Reshaping a nanobody against a rhodanese domain-containing protein

The target, a rhodanese domain-containing protein from Gammaproteobacteria: MSLRTLPEIVAETKAGLHCLTPEAAREMLADEPNALVIDVREPGEVGEKRATGTINLPRGILEMKIPEYTTDPDTPIFLHCATGGRAALAAEALERMGFTRVSVIDCSCDEVMQALGAA

The starting nanobody: QVQLVESGGGLVQTGGSLRLSCAASGRISDNLTIGWFRQAPGKEREFVSSINWGLGITFYANSVKGRFTISRDNAKNTVYLQMNSLKAEDTAVYYCAARELGLVGLTNPEDVDYWGQGTQVTVSS

This is the structural model for those sequences.
Amino acid sequence: MSLRTLPEIVAETKAGLHCLTPEAAREMLADEPNALVIDVREPGEVGEKRATGTINLPRGILEMKIPEYTTDPDTPIFLHCATGGRAALAAEALERMGFTRVSVIDCSCDEVMQALGAA
Amino acid sequence: QVQLVESGGGLVQTGGSLRLSCAASGRISDNLTIGWFRQAPGKEREFVSSINWGLGITFYANSVKGRFTISRDNAKNTVYLQMNSLKAEDTAVYYCAARELGLVGLTNPEDVDYWGQGTQVTVSS
């Protein structure tokens, strides 16, 4: 048997998560002034294809850095990346930390930029 | 690190319009949220409106919804509050406020990182 593939793990992980279209995320954000919108891509990717107005916290340092932004477990957190995979793994990690309102924006970065009105 | 300078206050008649400006300078991040609070004599500062700098997502207090519009001009690092259909109850000192820690909105004065000096708006009959 080979190692489990990333698509297999991501699909399993997403099944336990609150996954949203970008349009649904924008509707929720309109009522959530205390929300965070986090891009978990690496900084080099963000410089090329930025969803303006998101916080860039790369997946590899997310758990270490998130307390600088919030310690309230009920903070609504919206995660995105390039295609949704890293965001799903990041969401699982934040739920393990005790965050209760974590959502994955399950789309491409271009779709996030279009739906959230990023300049 | 962020400085906020308000302008545009003044005296206006009931039903009139006024546009406030808040010029931001210093280190401005994509995650900065800028907004307006107001304080009438003898009252606490209350939320009016906020806008997330990068996302453009806006929030309004119920008392101003439909009458006030917040907007931004990224080229000038300036946020505007267009106030229409002004009422006597809108009389207050209006403060520009900012928070840089990444929340999409700014509605609680205790969460404000930077305050402006305030600009007086007086609405008379």

The site spans the target's helix and loop from Arg26 to Ala35, the strand that follows, the stretch from Arg50 to Ile55, and nearby helical residues such as Tyr69 and Leu116. The nanobody meets it with all three binding loops, CDR1, CDR2 and CDR3. Numbering is sequential along each chain rather than by an antibody scheme. Every structure and binding effect here is computed, not measured. The starting design is the first lead, and each mutant is built on the current lead and compared with it.

Does G105S help or hurt? It hurts predicted binding badly. Gly105 in CDR3 makes a backbone hydrogen bond with the target's Pro33, while the serine mutant has no reliable pose. The loop may need glycine's small size or conformational freedom here.

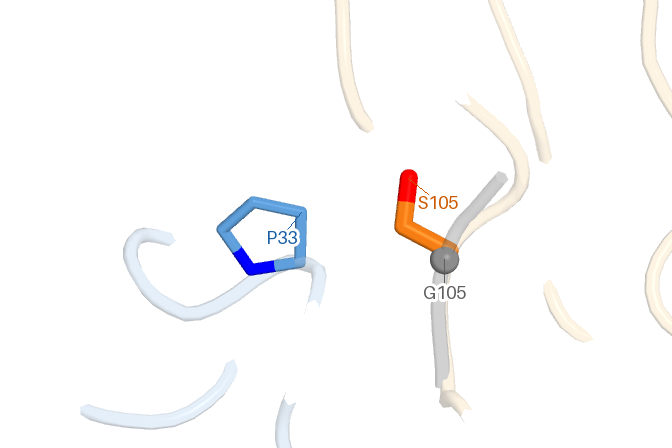
G105S beside target Pro33, with the old side chain gray, the new one orange and target residues blue. Each close-up shows one of several predicted models, with close polar atoms joined by dashes; only those that persist from model to model count as bonds in the text.

Is the L55W mutant predicted to bind more weakly than the current lead, or more strongly? Much more weakly, the prediction says. Leu55 in CDR2 rests against the target's Gly53 and Leu116, and with tryptophan no convincing complex emerges. The larger ring may be hard to accommodate in this version of the binder.

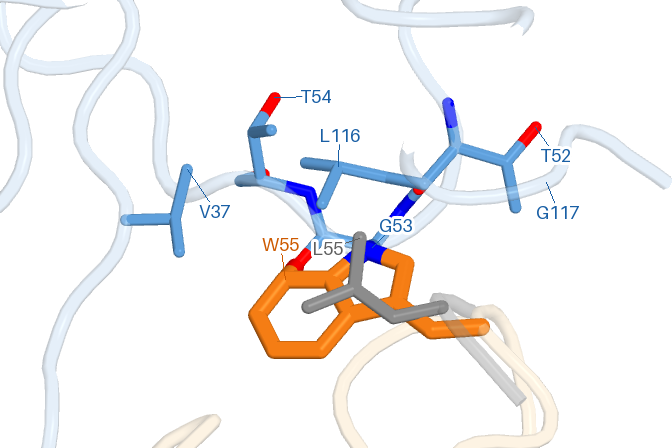
L55W near target Val37, Thr52, Gly53 and Leu116.

Where does the mutant with G54F and L103R land relative to the current lead? On par in predicted binding, so neither replacement is adopted. In CDR2, Phe54 packs against the target's Thr52, Gly53 and Met113, where glycine made little contact. In CDR3, Arg103 keeps leucine's packing on target Asn34 and Leu36 and adds hydrogen bonds to the backbones of Asn34 and Tyr69. However, the binder's Val104 loses target Leu29 and Pro33, which may offset these gains.

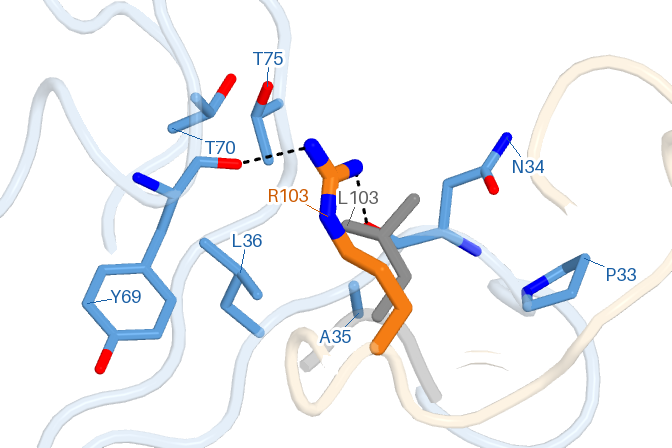
L103R near target Asn34, Leu36 and Tyr69.

Would L101F with V104F be a step backward? Yes, predicted binding worsens sharply, leaving no dependable pose. Both sit in CDR3. Leu101 only grazes the target, but Val104 nestles against its Leu29, Pro33 and Ala35 and hydrogen-bonds to the Ala35 backbone. A ring could crowd that spot, though either replacement may be responsible.

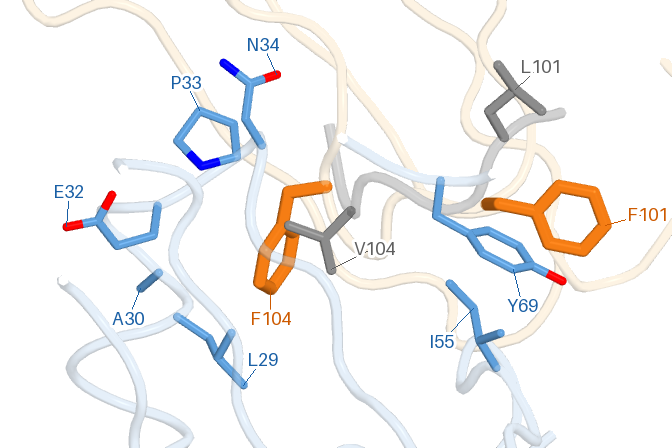
V104F and L101F near target Leu29, Pro33, Ile55 and Tyr69.

Would N31D with L55R be worth keeping? No, predicted binding declines steeply. Asn31 in CDR1 lies against the target's Ile55, and the binder's Leu55 against Gly53 and Leu116. The mutant cannot be placed with confidence. Both replacements bring charge to largely nonpolar contacts, a plausible cost that cannot be assigned to either alone.

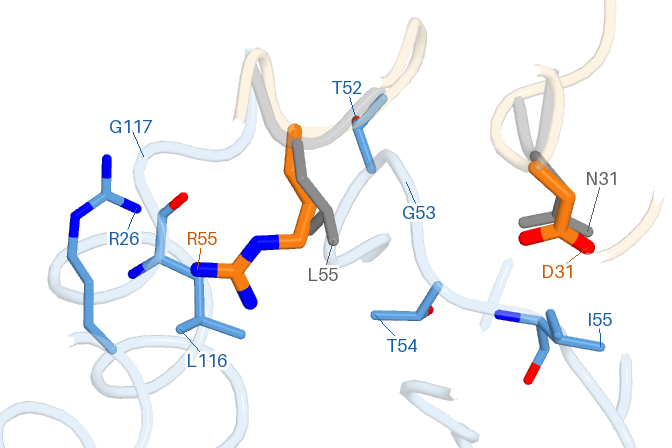
L55R and N31D laid onto the earlier design's pose, near target Gly53, Ile55 and Leu116.

True or false: L103R alone changes computed binding very little. False; predicted binding improves, and this mutant becomes the current lead. Arginine's long stem preserves leucine's packing on the target's Asn34 and Leu36, while the residue now hydrogen-bonds to Thr70 and the backbones of Asn34 and Tyr69. The binder's Arg99 also gains a hydrogen bond to Asn34. This suggests that G54F masked the benefit earlier.

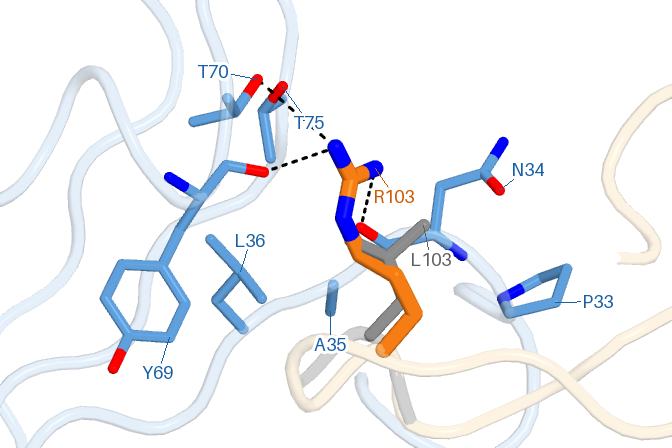
L103R among target Asn34, Leu36, Tyr69 and Thr70.

Does N31T with L55W help or hurt? It helps predicted binding, and both are carried forward. Asn31 only skims the target in the current lead, whereas Thr31 packs on its Gly53 and Ile55. Leu55 packs only on Gly53, whereas Trp55 also covers Leu29, Val37, Thr52 and Leu116. It hydrogen-bonds to the Thr52 backbone and, through its own backbone, to Arg26. Since L55W fared poorly in the starting design, its value seems to depend on Thr31, Arg103 or both.

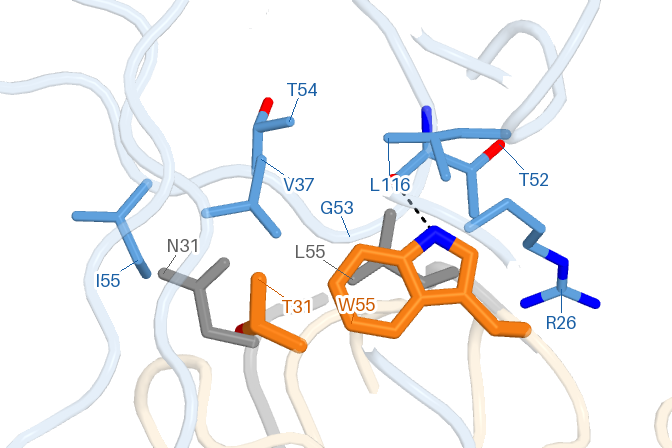
L55W and N31T near target Arg26, Val37, Thr52, Gly53, Ile55 and Leu116.

Would the mutant with T31N and V104H be expected to bind more weakly or more strongly? Much more weakly, by prediction. Restoring Asn31 gives up threonine's packing on the target's Gly53 and Ile55, and the binder's Asp30 loses Thr52 and Gly53. His104 keeps valine's packing and adds hydrogen bonds to the target's Leu29 and Glu32 backbones, but loses the backbone bond with Pro33. New hydrogen bonds evidently need not compensate for disturbed contacts, though neither replacement is tested alone.

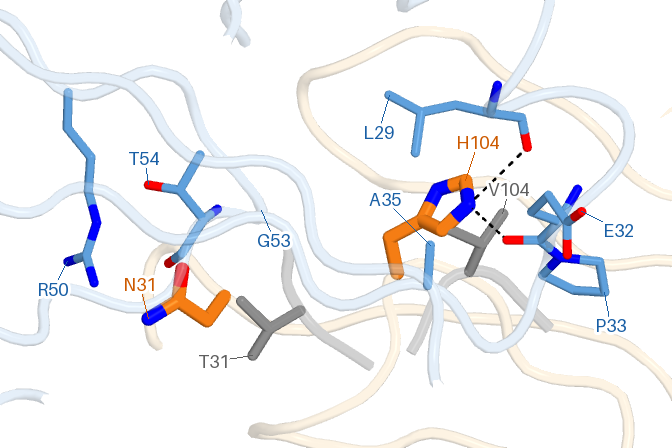
V104H and T31N near target Leu29, Glu32, Pro33 and Gly53.

Where does W55S land relative to the current lead? Below it in predicted binding. Serine only brushes the target's Arg26, Thr52 and Leu116, giving up tryptophan's broad packing and hydrogen bonds. The binder's Val104 also slips off target Leu29 and Pro33. The large ring appears to earn its place in this background.

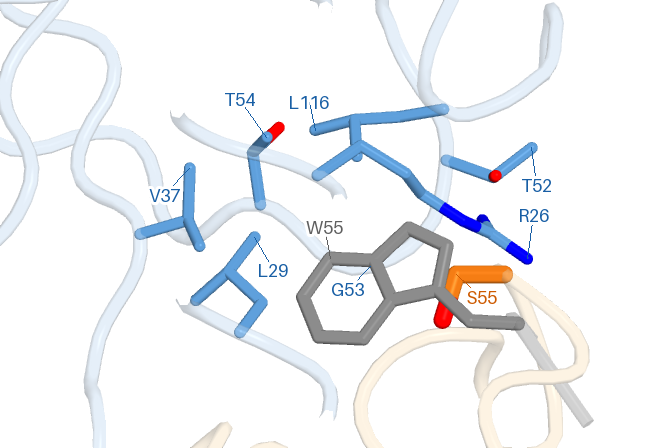
W55S near target Arg26, Leu29, Val37, Thr52 and Leu116.

Would L101M with V104Y be a step backward? Yes, a long one by prediction, with no trustworthy pose. In the current lead, Leu101 packs on the target's Tyr69, and Val104 makes backbone hydrogen bonds with Pro33 and Ala35. Every mutant with a ring at 104 has fared badly, which suggests limited room, although each carries a second replacement.

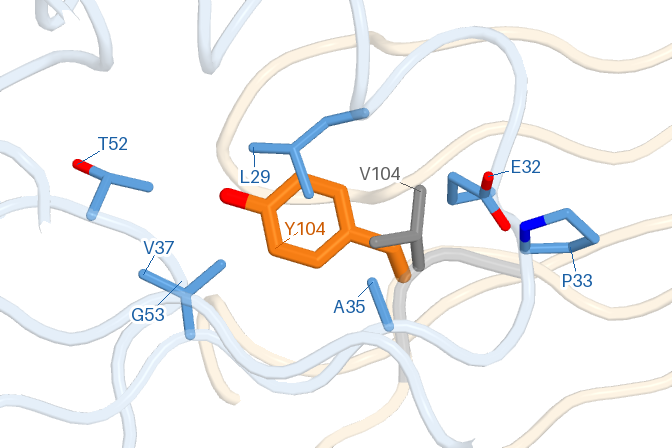
V104Y near target Leu29, Pro33, Ala35 and Val37.

If G102L were adopted, would it be worth keeping? No, computed binding falls a long way. At this CDR3 position, leucine merely skirts the target's Ala35, Leu36 and Ile55, just as glycine does. Elsewhere, the binder's Asp30 and Thr31 lose target Gly53, and Trp55 gains Thr54 but loses its bond to Arg26. The added bulk may shift how the whole binder sits.

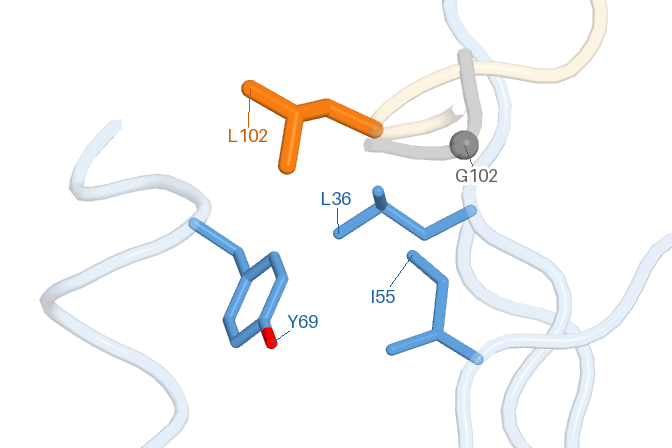
G102L near target Leu36, Ile55 and Tyr69.

True or false: R99I changes modelled binding very little. False; predicted binding improves, and Ile99 joins the current lead. Arg99 in CDR3 by now has only a glancing contact with the target's Tyr69, and isoleucine has no steady contact at all. The binder's Arg103 even loses its bond to the Asn34 backbone, so the contacts do not explain the gain.

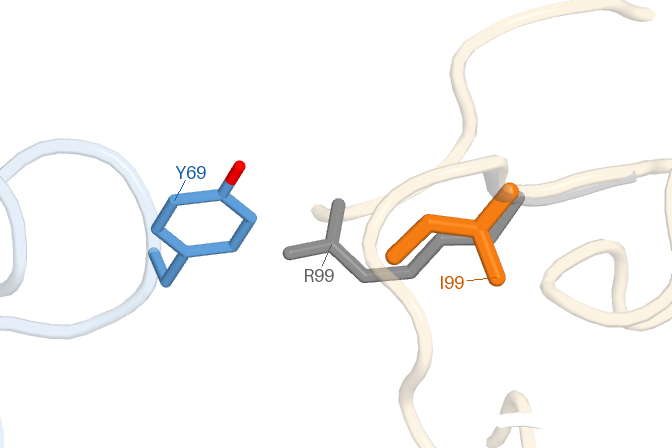
R99I near target Tyr69.

Does F59N help or hurt? It hurts predicted binding severely. Phe59 in CDR2 lies across the target's Ala30, Asp31, Glu32 and Pro33, while asparagine hardly reaches Ala30 and Pro33. A broad, flat ring seems to cover the end of this helix as a short polar side chain cannot.

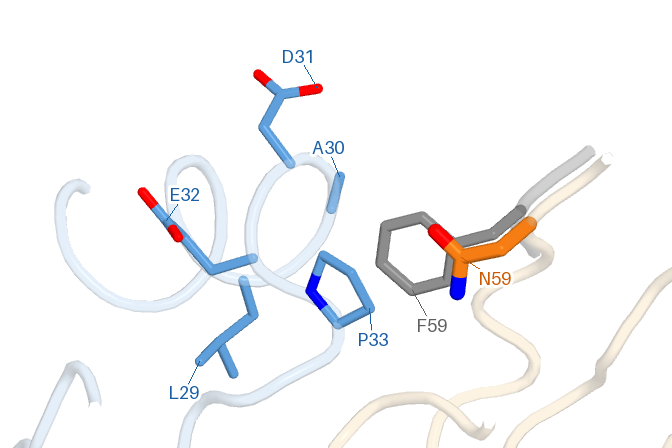
F59N facing target Leu29 through Pro33.

Is the G54S mutant predicted to bind more weakly than the current lead, or more strongly? Probably neither; the two are computed to be roughly equal, and Gly54 stays. Serine packs on the target's Thr52, which glycine scarcely meets, and Arg103 regains its bond to the Asn34 backbone. Against that, the binder's Asp30, Trp55 and Val104 lose contacts with target Gly53, Leu29 and Pro33, respectively. The changes appear to cancel.

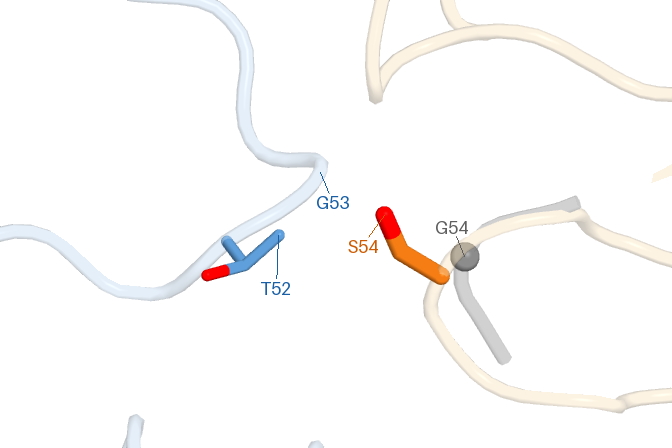
G54S beside target Thr52 and Gly53.

Where does the mutant with T33V and D113F land? Above the current lead in predicted binding, so both are kept. Neither position 33 in CDR1 nor position 113 in CDR3 touches the target steadily, before or after, though Arg103 gains a hydrogen bond to target Asn34. The more hydrophobic residues might steady the loops, but direct contacts offer no explanation, and the credit cannot be divided.

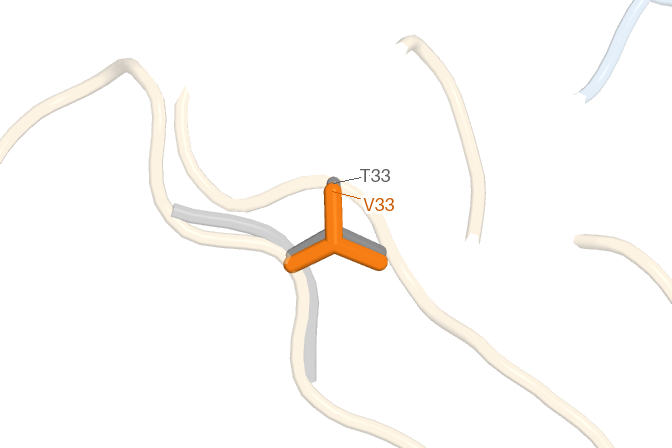
T33V, with no target residue close enough to be drawn.

Would F59V with T107S be a step backward? Yes, predicted binding worsens greatly. Val59 retains only Pro33 from the target patch that phenylalanine covers. In CDR3, Ser107 trades threonine's packing on Pro33 for a hydrogen bond to Asn34, and Trp55 loses a bond to the target's Leu116 backbone. Given the F59N result, losing the ring is a likely cause, though T107S may contribute.

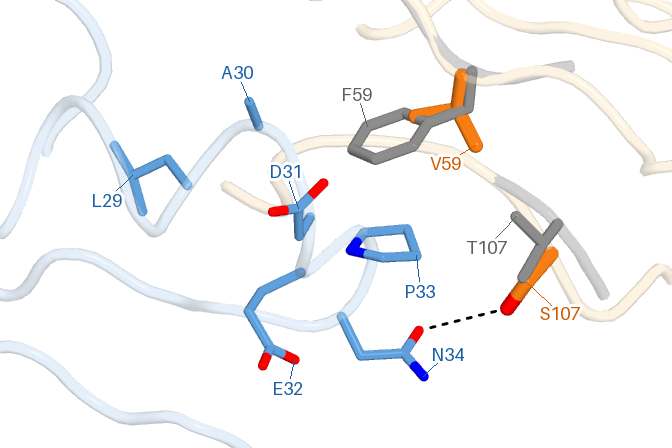
F59V and T107S near target Ala30, Pro33 and Asn34.

The best design carries N31T, T33V, L55W, R99I, L103R and D113F. It has a confidently modelled interface and is predicted to bind far better than the starting nanobody.

Its sequence: QVQLVESGGGLVQTGGSLRLSCAASGRISDTLVIGWFRQAPGKEREFVSSINWGWGITFYANSVKGRFTISRDNAKNTVYLQMNSLKAEDTAVYYCAAIELGRVGLTNPEDVFYWGQGTQVTVSS

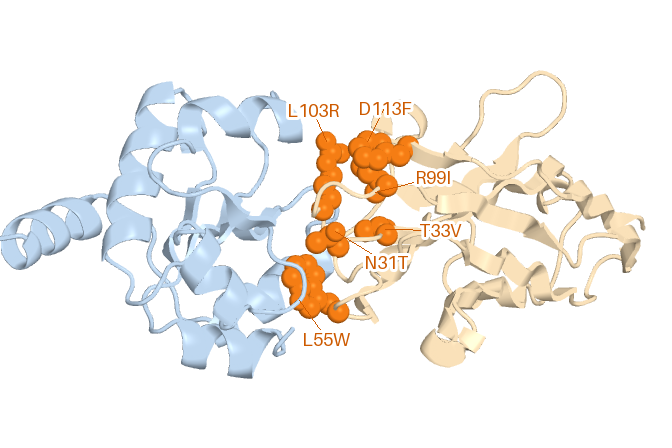
The final complex, with the target pale blue, the binder pale orange and side chains that differ from the start as orange spheres.

The predictions favor a binder that covers two neighboring patches. Around the target's Pro33, they favor an aromatic ring at binder position 59, compact Val104 and Gly105 making backbone hydrogen bonds, and Thr107 packed alongside. Position 103 suits a long side chain that can both pack against and hydrogen-bond to target Asn34, as arginine does.

Around the target's Thr52 and Gly53, they favor the broad ring of binder Trp55, at least in the company of Thr31 and Arg103, with Asp30 forming a salt bridge to target Arg50. The binder's Ile57 and Leu101 add nonpolar packing on target Leu29 and Tyr69. Away from direct contact, Ile99 and the pairing of Val33 with Phe113 are favored for reasons that remain unclear.

The predictions discourage enlarging binder Gly102 or Gly105 and shrinking Phe59 or Trp55. Rings at 104 and new charges at 31 and 55 also look unfavorable, though these appear only in double mutants. Enlarging Gly54 adds contacts but brings no predicted gain.